The target is Immunity protein 50 from Paenibacillus, possibly a single domain of it: MKITTFIEEFDLHDSLLENISINGEKLVLDIDLCNWRQKNYSPEEDEMKVIKVTFENVQNYHLDSTNDTVDSDSILEISCTDVDSSSTSKDIKIVFEGEGDIKIMTFRSDNVTVE

The starting antibody Fv, with its heavy chain (HC) and light chain (LC) each numbered sequentially: VH: EVQLQESGPSLVKPSQTLSLTCSVTGDSINVFIISWIRKFPGNKLEYMGYIGYAGNTKYHPSLKSRISITRDTSKNQHYLQLSSVTTEDTATYYCANLHRNYWGEGTLVTVSA VL: DIVLTQSPATLSVTPGDSVSLSCRASQSVGTLLHWYQQKSHESPRLLIKYANIARSGIPSRFSGSGSGTDFTLSINSVETEDFGMYFCQQREINPWTFGGGTKLEIK

The predicted pose of the binder on its target:
Amino acid sequence: MKITTFIEEFDLHDSLLENISINGEKLVLDIDLCNWRQKNYSPEEDEMKVIKVTFENVQNYHLDSTNDTVDSDSILEISCTDVDSSSTSKDIKIVFEGEGDIKIMTFRSDNVTVE
Amino acid sequence: EVQLQESGPSLVKPSQTLSLTCSVTGDSINVFIISWIRKFPGNKLEYMGYIGYAGNTKYHPSLKSRISITRDTSKNQHYLQLSSVTTEDTATYYCANLHRNYWGEGTLVTVSA
Amino acid sequence: DIVLTQSPATLSVTPGDSVSLSCRASQSVGTLLHWYQQKSHESPRLLIKYANIARSGIPSRFSGSGSGTDFTLSINSVETEDFGMYFCQQREINPWTFGGGTKLEIK
């Protein structure tokens, strides 16, 4: 799906970032999603749901952190900005918090899948 | 830092209701899921159930007729009630946020005549 | 209920030995299997989450592997501080369940 569609469809606030892995041009995030915050949530479902989020064609990956580990870090926000008016790629920023540290992940990508 | 602390009576008589409180304190008190776990003599752990952010509860089927997990969000407190206890309910009781890996210190409750 | 069978029940070792602890689930739990350590008079301490992801601050001698029904916690070169109880927990199917535990003790 498009990056903007993903950001609109998924509310990542307070979801837990459990793992970050980079494999070639793919960035994979293992997330324990706050399912109860999602648009289509029903009370019969579990309130937390494990998902795998894969960003494709990743460039310019950077993690601004004094701690290089992730351990159930709380996602505070995800946002994107246009690269230019003709590009499908977005510059993506994910802000998360763990062990008293604010961490900022930035990268460029044009496509994301959720499984 | 978030801290969890169990409190309540250490001795309960058979057929009574065991009642425990989990107090949540710390810089971030947005604790949305609290589970209750007990450890029996002999080191066996049992997951008892939880209350979620939206207030939904899920209980272990073996306890479903006797257990109630509730909360008061204005006090940052969660409550466990277990009715009709027997000596087999003697255990150390923990409250925890398993998703964020916060555990209370545990409180020993002895059920004895 | 998902039964988690841990073996051996007790493992007696000398510091410096390498050991493997087994957890077998009665049906598949995918990778939603966690490992805890519990020492006497302490709360459980999460070591490994989601089968193979070590929690921050856990010594590198601890590692996890497996998926589905068969899971292993490995401790490379056991230290004296590692003695205690080890539990697996599944979070795939309600009710969540723990294994019966493995006691790691000094020989």

All structures and binding changes described here are computational predictions, not experimental observations.

## Design 1: HC K58N

HC K58, in CDR-H2, forms a salt bridge with target D46. Under K58N, predicted affinity goes down, so the starting design remains the baseline. The model cannot place the variant with confidence. Asparagine is shorter than lysine and uncharged, so losing the salt bridge is the likely cost.

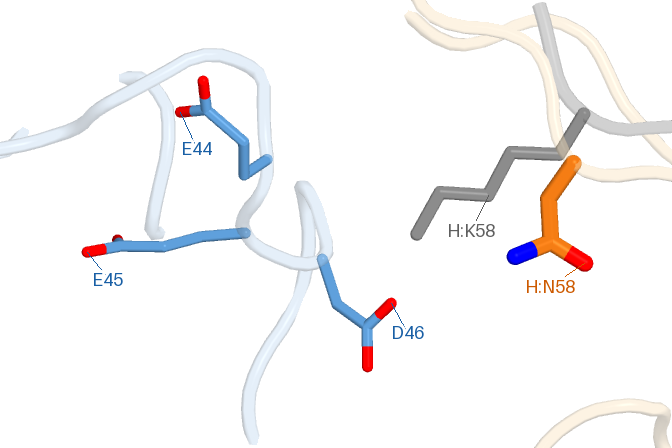
HC K58N near target E44, E45 and D46, with the old side chain gray, the new one orange and target residues blue. These views use one predicted model apiece and draw its polar contacts as dashes; the discussion ignores those that don't recur across predictions.

## Design 2: LC Y50E

LC Y50, in CDR-L2, rests against target E18 and V50. The Y50E change is predicted to hurt binding and is dropped. No reliable pose emerges, but a negative charge beside target E18 and D32 would probably be repelled.

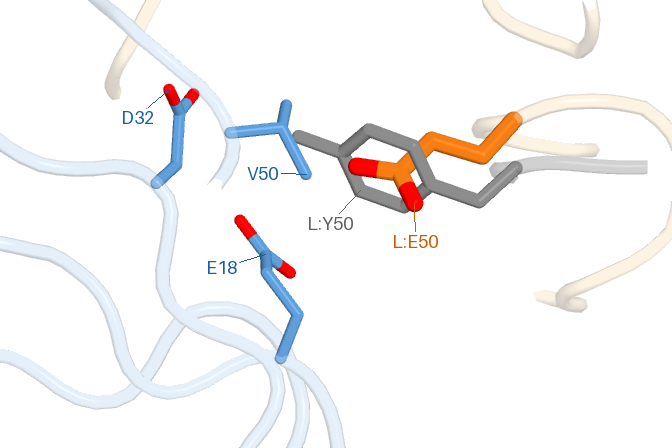
LC Y50E with target E18, D32 and V50.

## Design 3: LC K49E

LC K49, a framework residue just before CDR-L2, makes salt bridges with target E18 and D71. With K49E, the binder is expected to hold the target less firmly, and lysine stays. The pose is uncertain, though reversing the charge presumably turns attraction into repulsion.

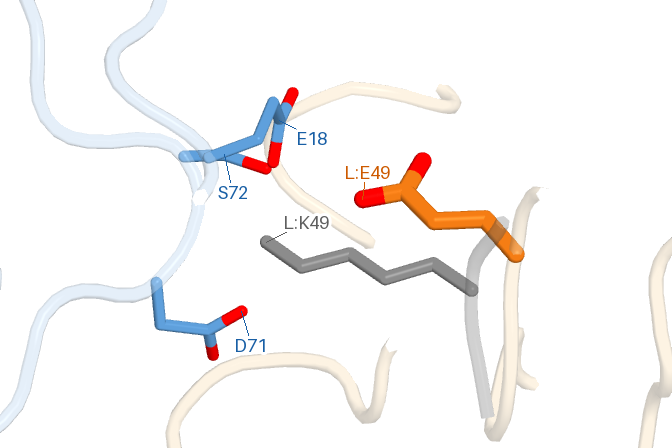
LC K49E laid onto the earlier design's pose, with target E18, D71 and S72.

## Design 4: HC A54L

HC A54, in CDR-H2, only grazes target E47. The model flags A54L as probably tighter, and it becomes the baseline. Leucine lies against target W36 and E47, and its backbone hydrogen-bonds to E47, while LC R55 loses its packing against target D71. The larger nonpolar side chain likely covers surface that alanine cannot reach.

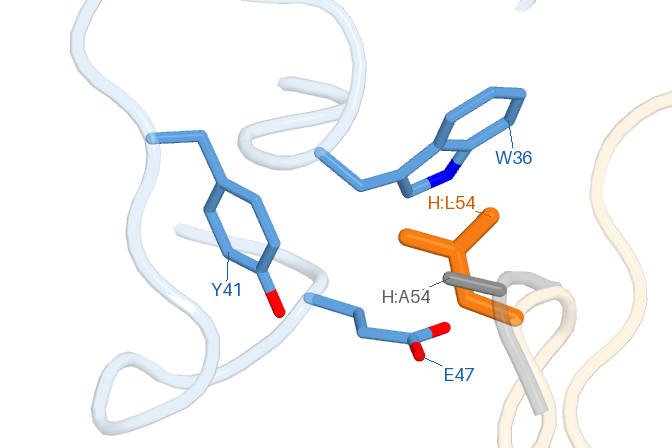
HC A54L with target W36, Y41 and E47.

## Design 5: LC Y50N

The ring of LC Y50 covers target E18 and V50. Under Y50N, computed affinity falls, and the baseline stands. Asparagine makes no lasting contact with the target, although HC L54 picks up target Y41. The new side chain adds no charge but may be too short to reach target V50.

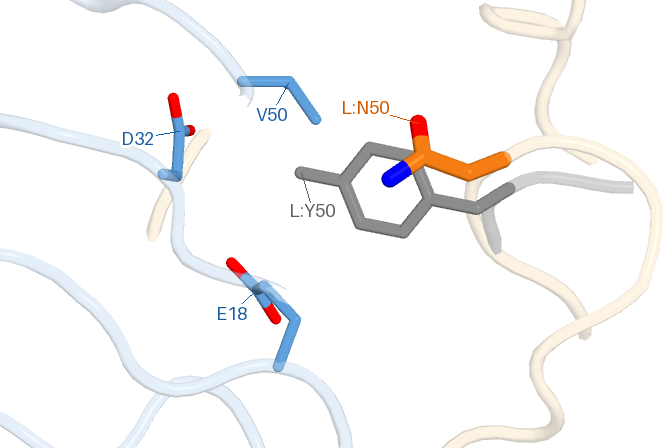
LC Y50N with target E18, D32 and V50.

## Design 6: LC Y50W

Here tryptophan replaces the same tyrosine over target E18 and V50. The Y50W change hurts predicted binding badly and is discarded. Without a dependable pose the cause is uncertain, but the larger ring system may not fit. Aromatic character alone does not seem sufficient.

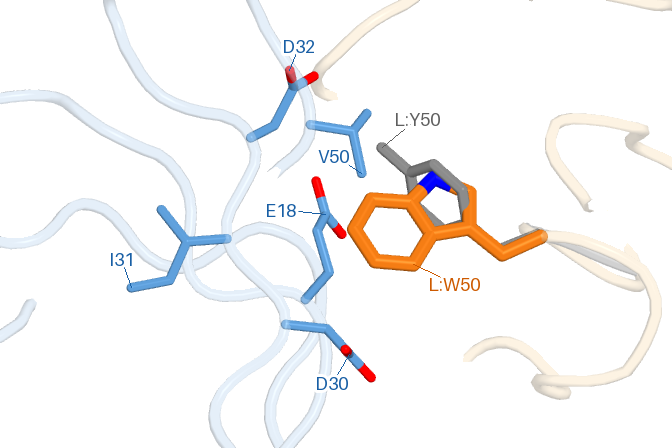
LC Y50W with target E18, D30, I31, D32 and V50.

## Design 7: HC V31L

HC V31, in CDR-H1, sits against target D14. With V31L, the modelled binder holds the target about as firmly, so the baseline keeps valine. Leucine finds no consistent partner, while LC R55 regains its packing against target D71. The contact between valine and aspartate probably contributes little, or its loss is offset.

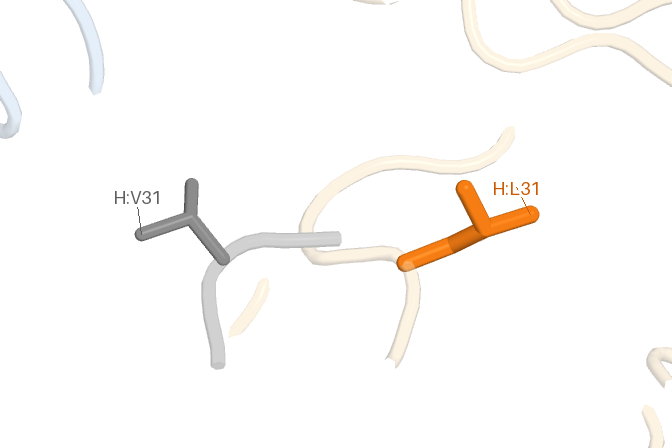
HC V31L with the old binder laid onto the new pose and no target residue close enough to draw.

## Design 8: HC Y53V

HC Y53, in CDR-H2, leans on target W36 and hydrogen-bonds through its backbone to target E47. Y53V is predicted to be tighter than the baseline and is carried forward alongside A54L. Valine keeps both interactions, and neighboring HC L54 now touches target Y41. A compact side chain may let the loop settle closer while still covering target W36.

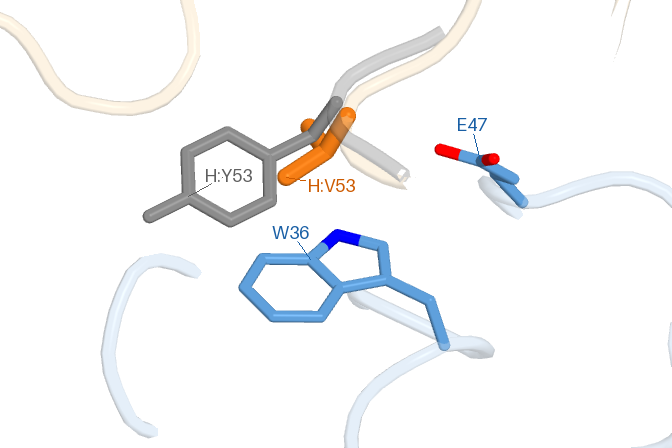
HC Y53V with target W36 and E47.

## Design 9: HC L54P

HC L54 now contacts target W36, Y41 and E47, with a backbone hydrogen bond to E47. Under L54P, predicted affinity drops, and leucine stays. Proline still touches target W36 and E47, and HC Y50 gains contact with E47. However, the target Y41 contact disappears, as do the backbone hydrogen bonds from HC positions 53 and 54 to target E47 and from HC H99 to target S72. Proline lacks an amide hydrogen and restricts the backbone, which likely disturbs the loop's fit.

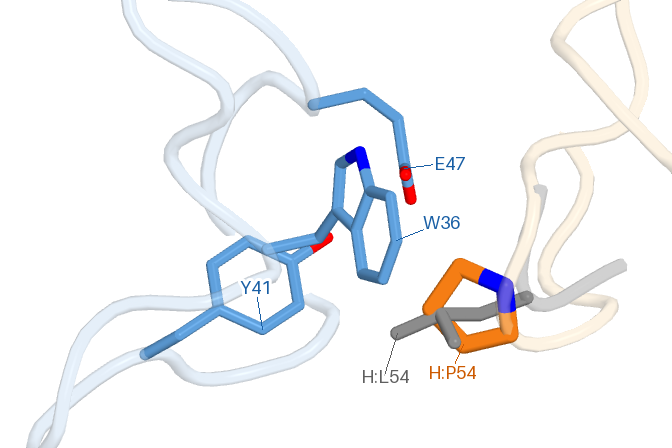
HC L54P with target W36, Y41 and E47.

## Design 10: LC Y50Q

LC Y50 still lies across target E18 and V50. The Y50Q change is roughly neutral for predicted binding and is not adopted. Glutamine keeps the contact with target V50 but not E18. It is longer than asparagine, slimmer than tryptophan and, unlike glutamate, uncharged, which suggests that this position needs reach without excess bulk or negative charge.

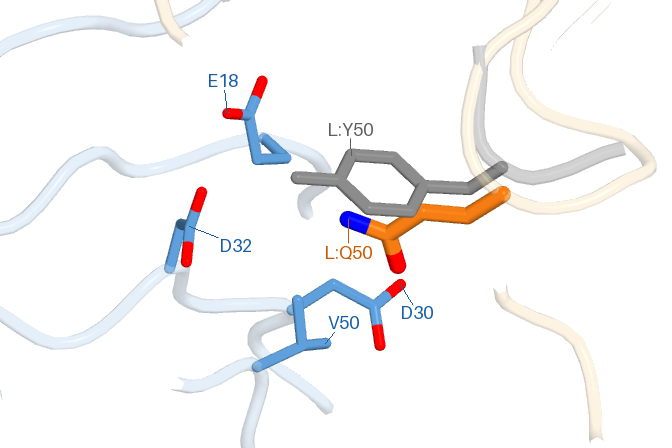
LC Y50Q with target E18, D30, D32 and V50.

## Design 11: HC G52L

HC G52, in CDR-H2, just brushes target E47. With G52L, the binder is expected to hold the target far less firmly, so glycine remains. The model settles on no convincing arrangement. Leucine may crowd the interface here, or the loop may need backbone angles that favor glycine.

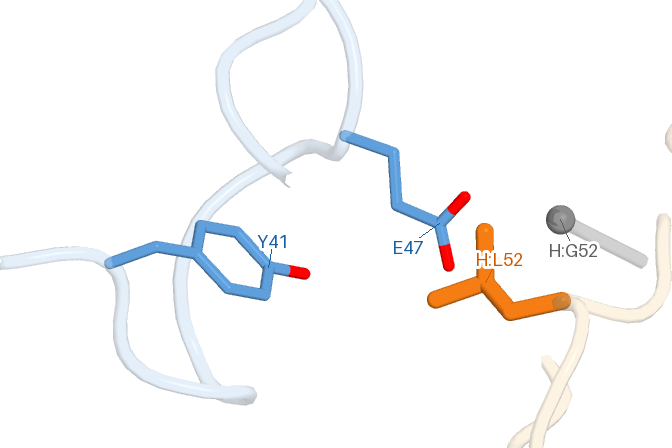
HC G52L laid onto the earlier design's pose, with target Y41 and E47.

## Design 12: HC K58N

This substitution returns on the baseline carrying HC Y53V and A54L, where HC K58 still pairs with target D46. The model flags K58N as probably looser, and it is set aside. Asparagine has no stable target contact, and HC L54 loses its packing against target E47. The salt bridge may therefore also help seat the rest of CDR-H2.

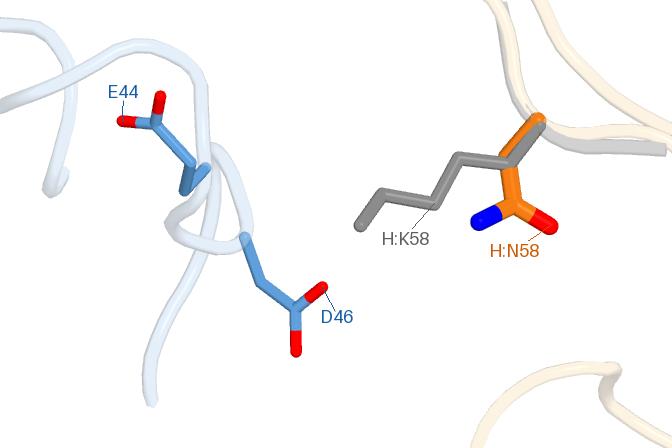
HC K58N with target E44 and D46.

## Design 13: LC R55L

LC R55, in CDR-L2, forms a salt bridge with target D71. Under R55L, computed affinity falls steeply, and the baseline is unchanged. The variant's placement is unreliable, but leucine cannot pair with a carboxylate, so the lost charge is a plausible cause.

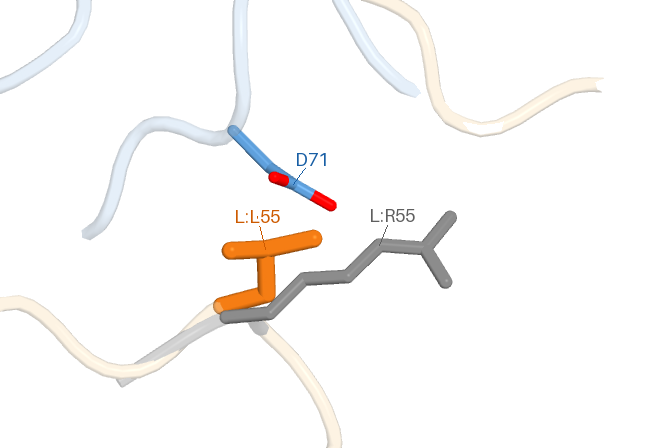
LC R55L laid onto the earlier design's pose, with target D71.

## Design 14: HC K58V

Valine now replaces the lysine that pairs with target D46. The K58V change is predicted to hurt binding severely and is dropped. No trustworthy pose is available to explain the size of the loss. Like asparagine, valine removes the positive charge, and it also offers this acidic loop no polar group.

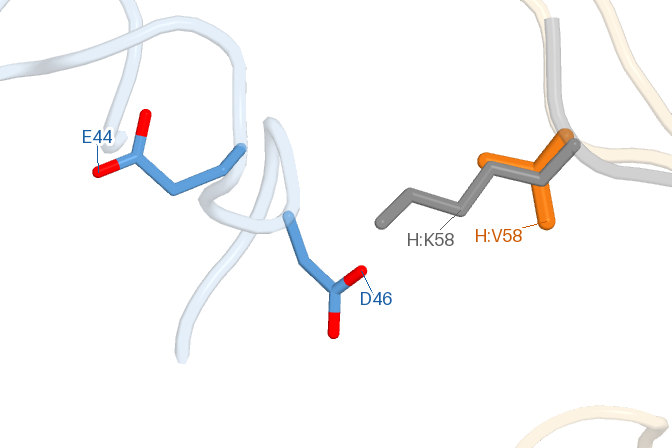
HC K58V laid onto the earlier design's pose, with target E44 and D46.

## Design 15: LC K49E

In the current baseline, LC K49 bridges target E18 and D71 and hydrogen-bonds to target S72. With K49E, the modelled grip on the target is much weaker, so lysine is retained. The pose is again unresolved, and repulsion from the target's carboxylates remains the likeliest explanation.

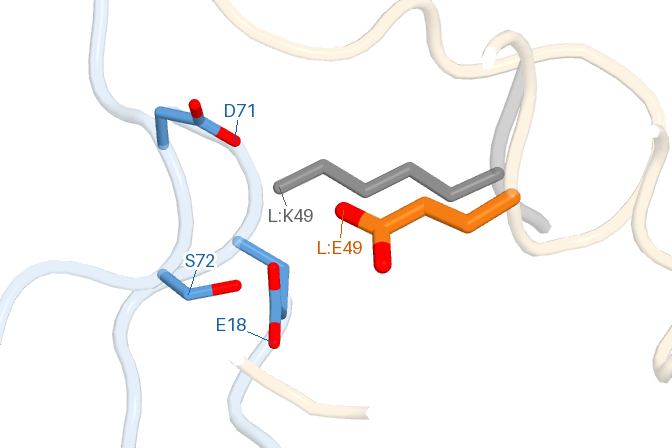
LC K49E laid onto the earlier design's pose, with target E18, D71 and S72.

## Design 16: HC N30G

HC N30, in CDR-H1, hydrogen-bonds to target D14 in the starting design but only skims it in the baseline. The model flags N30G as probably tighter, and it is kept. Glycine lightly touches target D14 and W36, and adjacent HC V31 now nestles against target L16 and M48. Meanwhile HC R100 loses its contact with target L16 and its hydrogen bond to target S74. Glycine's flexibility may let CDR-H1 bring the valine onto this nonpolar patch.

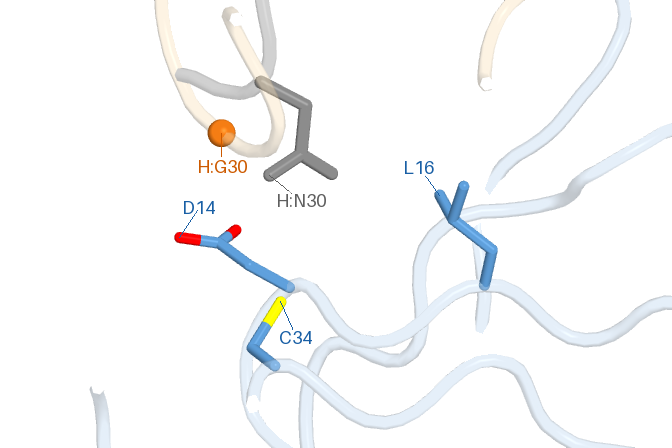
HC N30G with target D14, L16 and C34.

## The final design

The best design combines HC N30G, Y53V and A54L: VH: EVQLQESGPSLVKPSQTLSLTCSVTGDSIGVFIISWIRKFPGNKLEYMGYIGVLGNTKYHPSLKSRISITRDTSKNQHYLQLSSVTTEDTATYYCANLHRNYWGEGTLVTVSA VL: DIVLTQSPATLSVTPGDSVSLSCRASQSVGTLLHWYQQKSHESPRLLIKYANIARSGIPSRFSGSGSGTDFTLSINSVETEDFGMYFCQQREINPWTFGGGTKLEIK

It is predicted to bind far better than the starting design, with moderate confidence in the modelled interface.

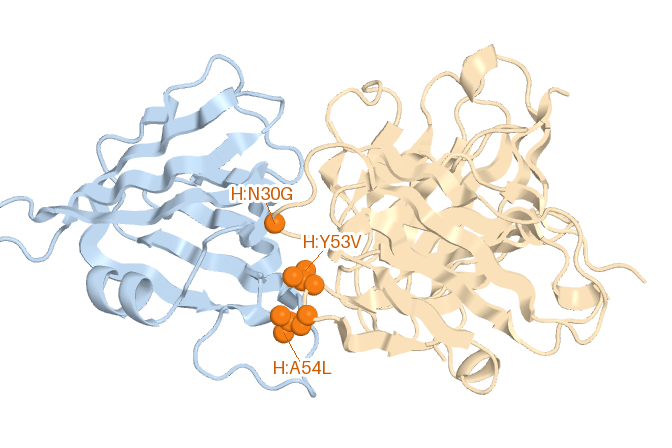
The final complex, with the target pale blue, the binder pale orange and side chains that differ from the start as orange spheres.

## What the target wants

The predictions favor long, positively charged side chains opposite the target's acidic residues: HC K58 for target D46, LC K49 for target E18 and D71, and LC R55 for target D71. Every tested removal or reversal of these charges weakens predicted binding.

Around target W36, Y41 and E47, they favor aliphatic side chains, with compact valine at HC 53 and leucine at HC 54, and a backbone able to hydrogen-bond to E47. Glycine suits HC 30, apparently by helping HC V31 reach target L16 and M48. LC 50 needs an uncharged residue that reaches target V50, with tyrosine and glutamine faring about equally.

The modelled interface also includes HC I33 and H99 against target M48, LC L32 against target V50, LC I53 against target N19, and hydrogen bonds from LC S56 to target E99 and LC N94 to target D46. These positions remain untested.

The predictions argue against acidic residues at LC 49 or 50, asparagine or tryptophan at LC 50, proline at HC 54, and a bulky replacement for HC G52.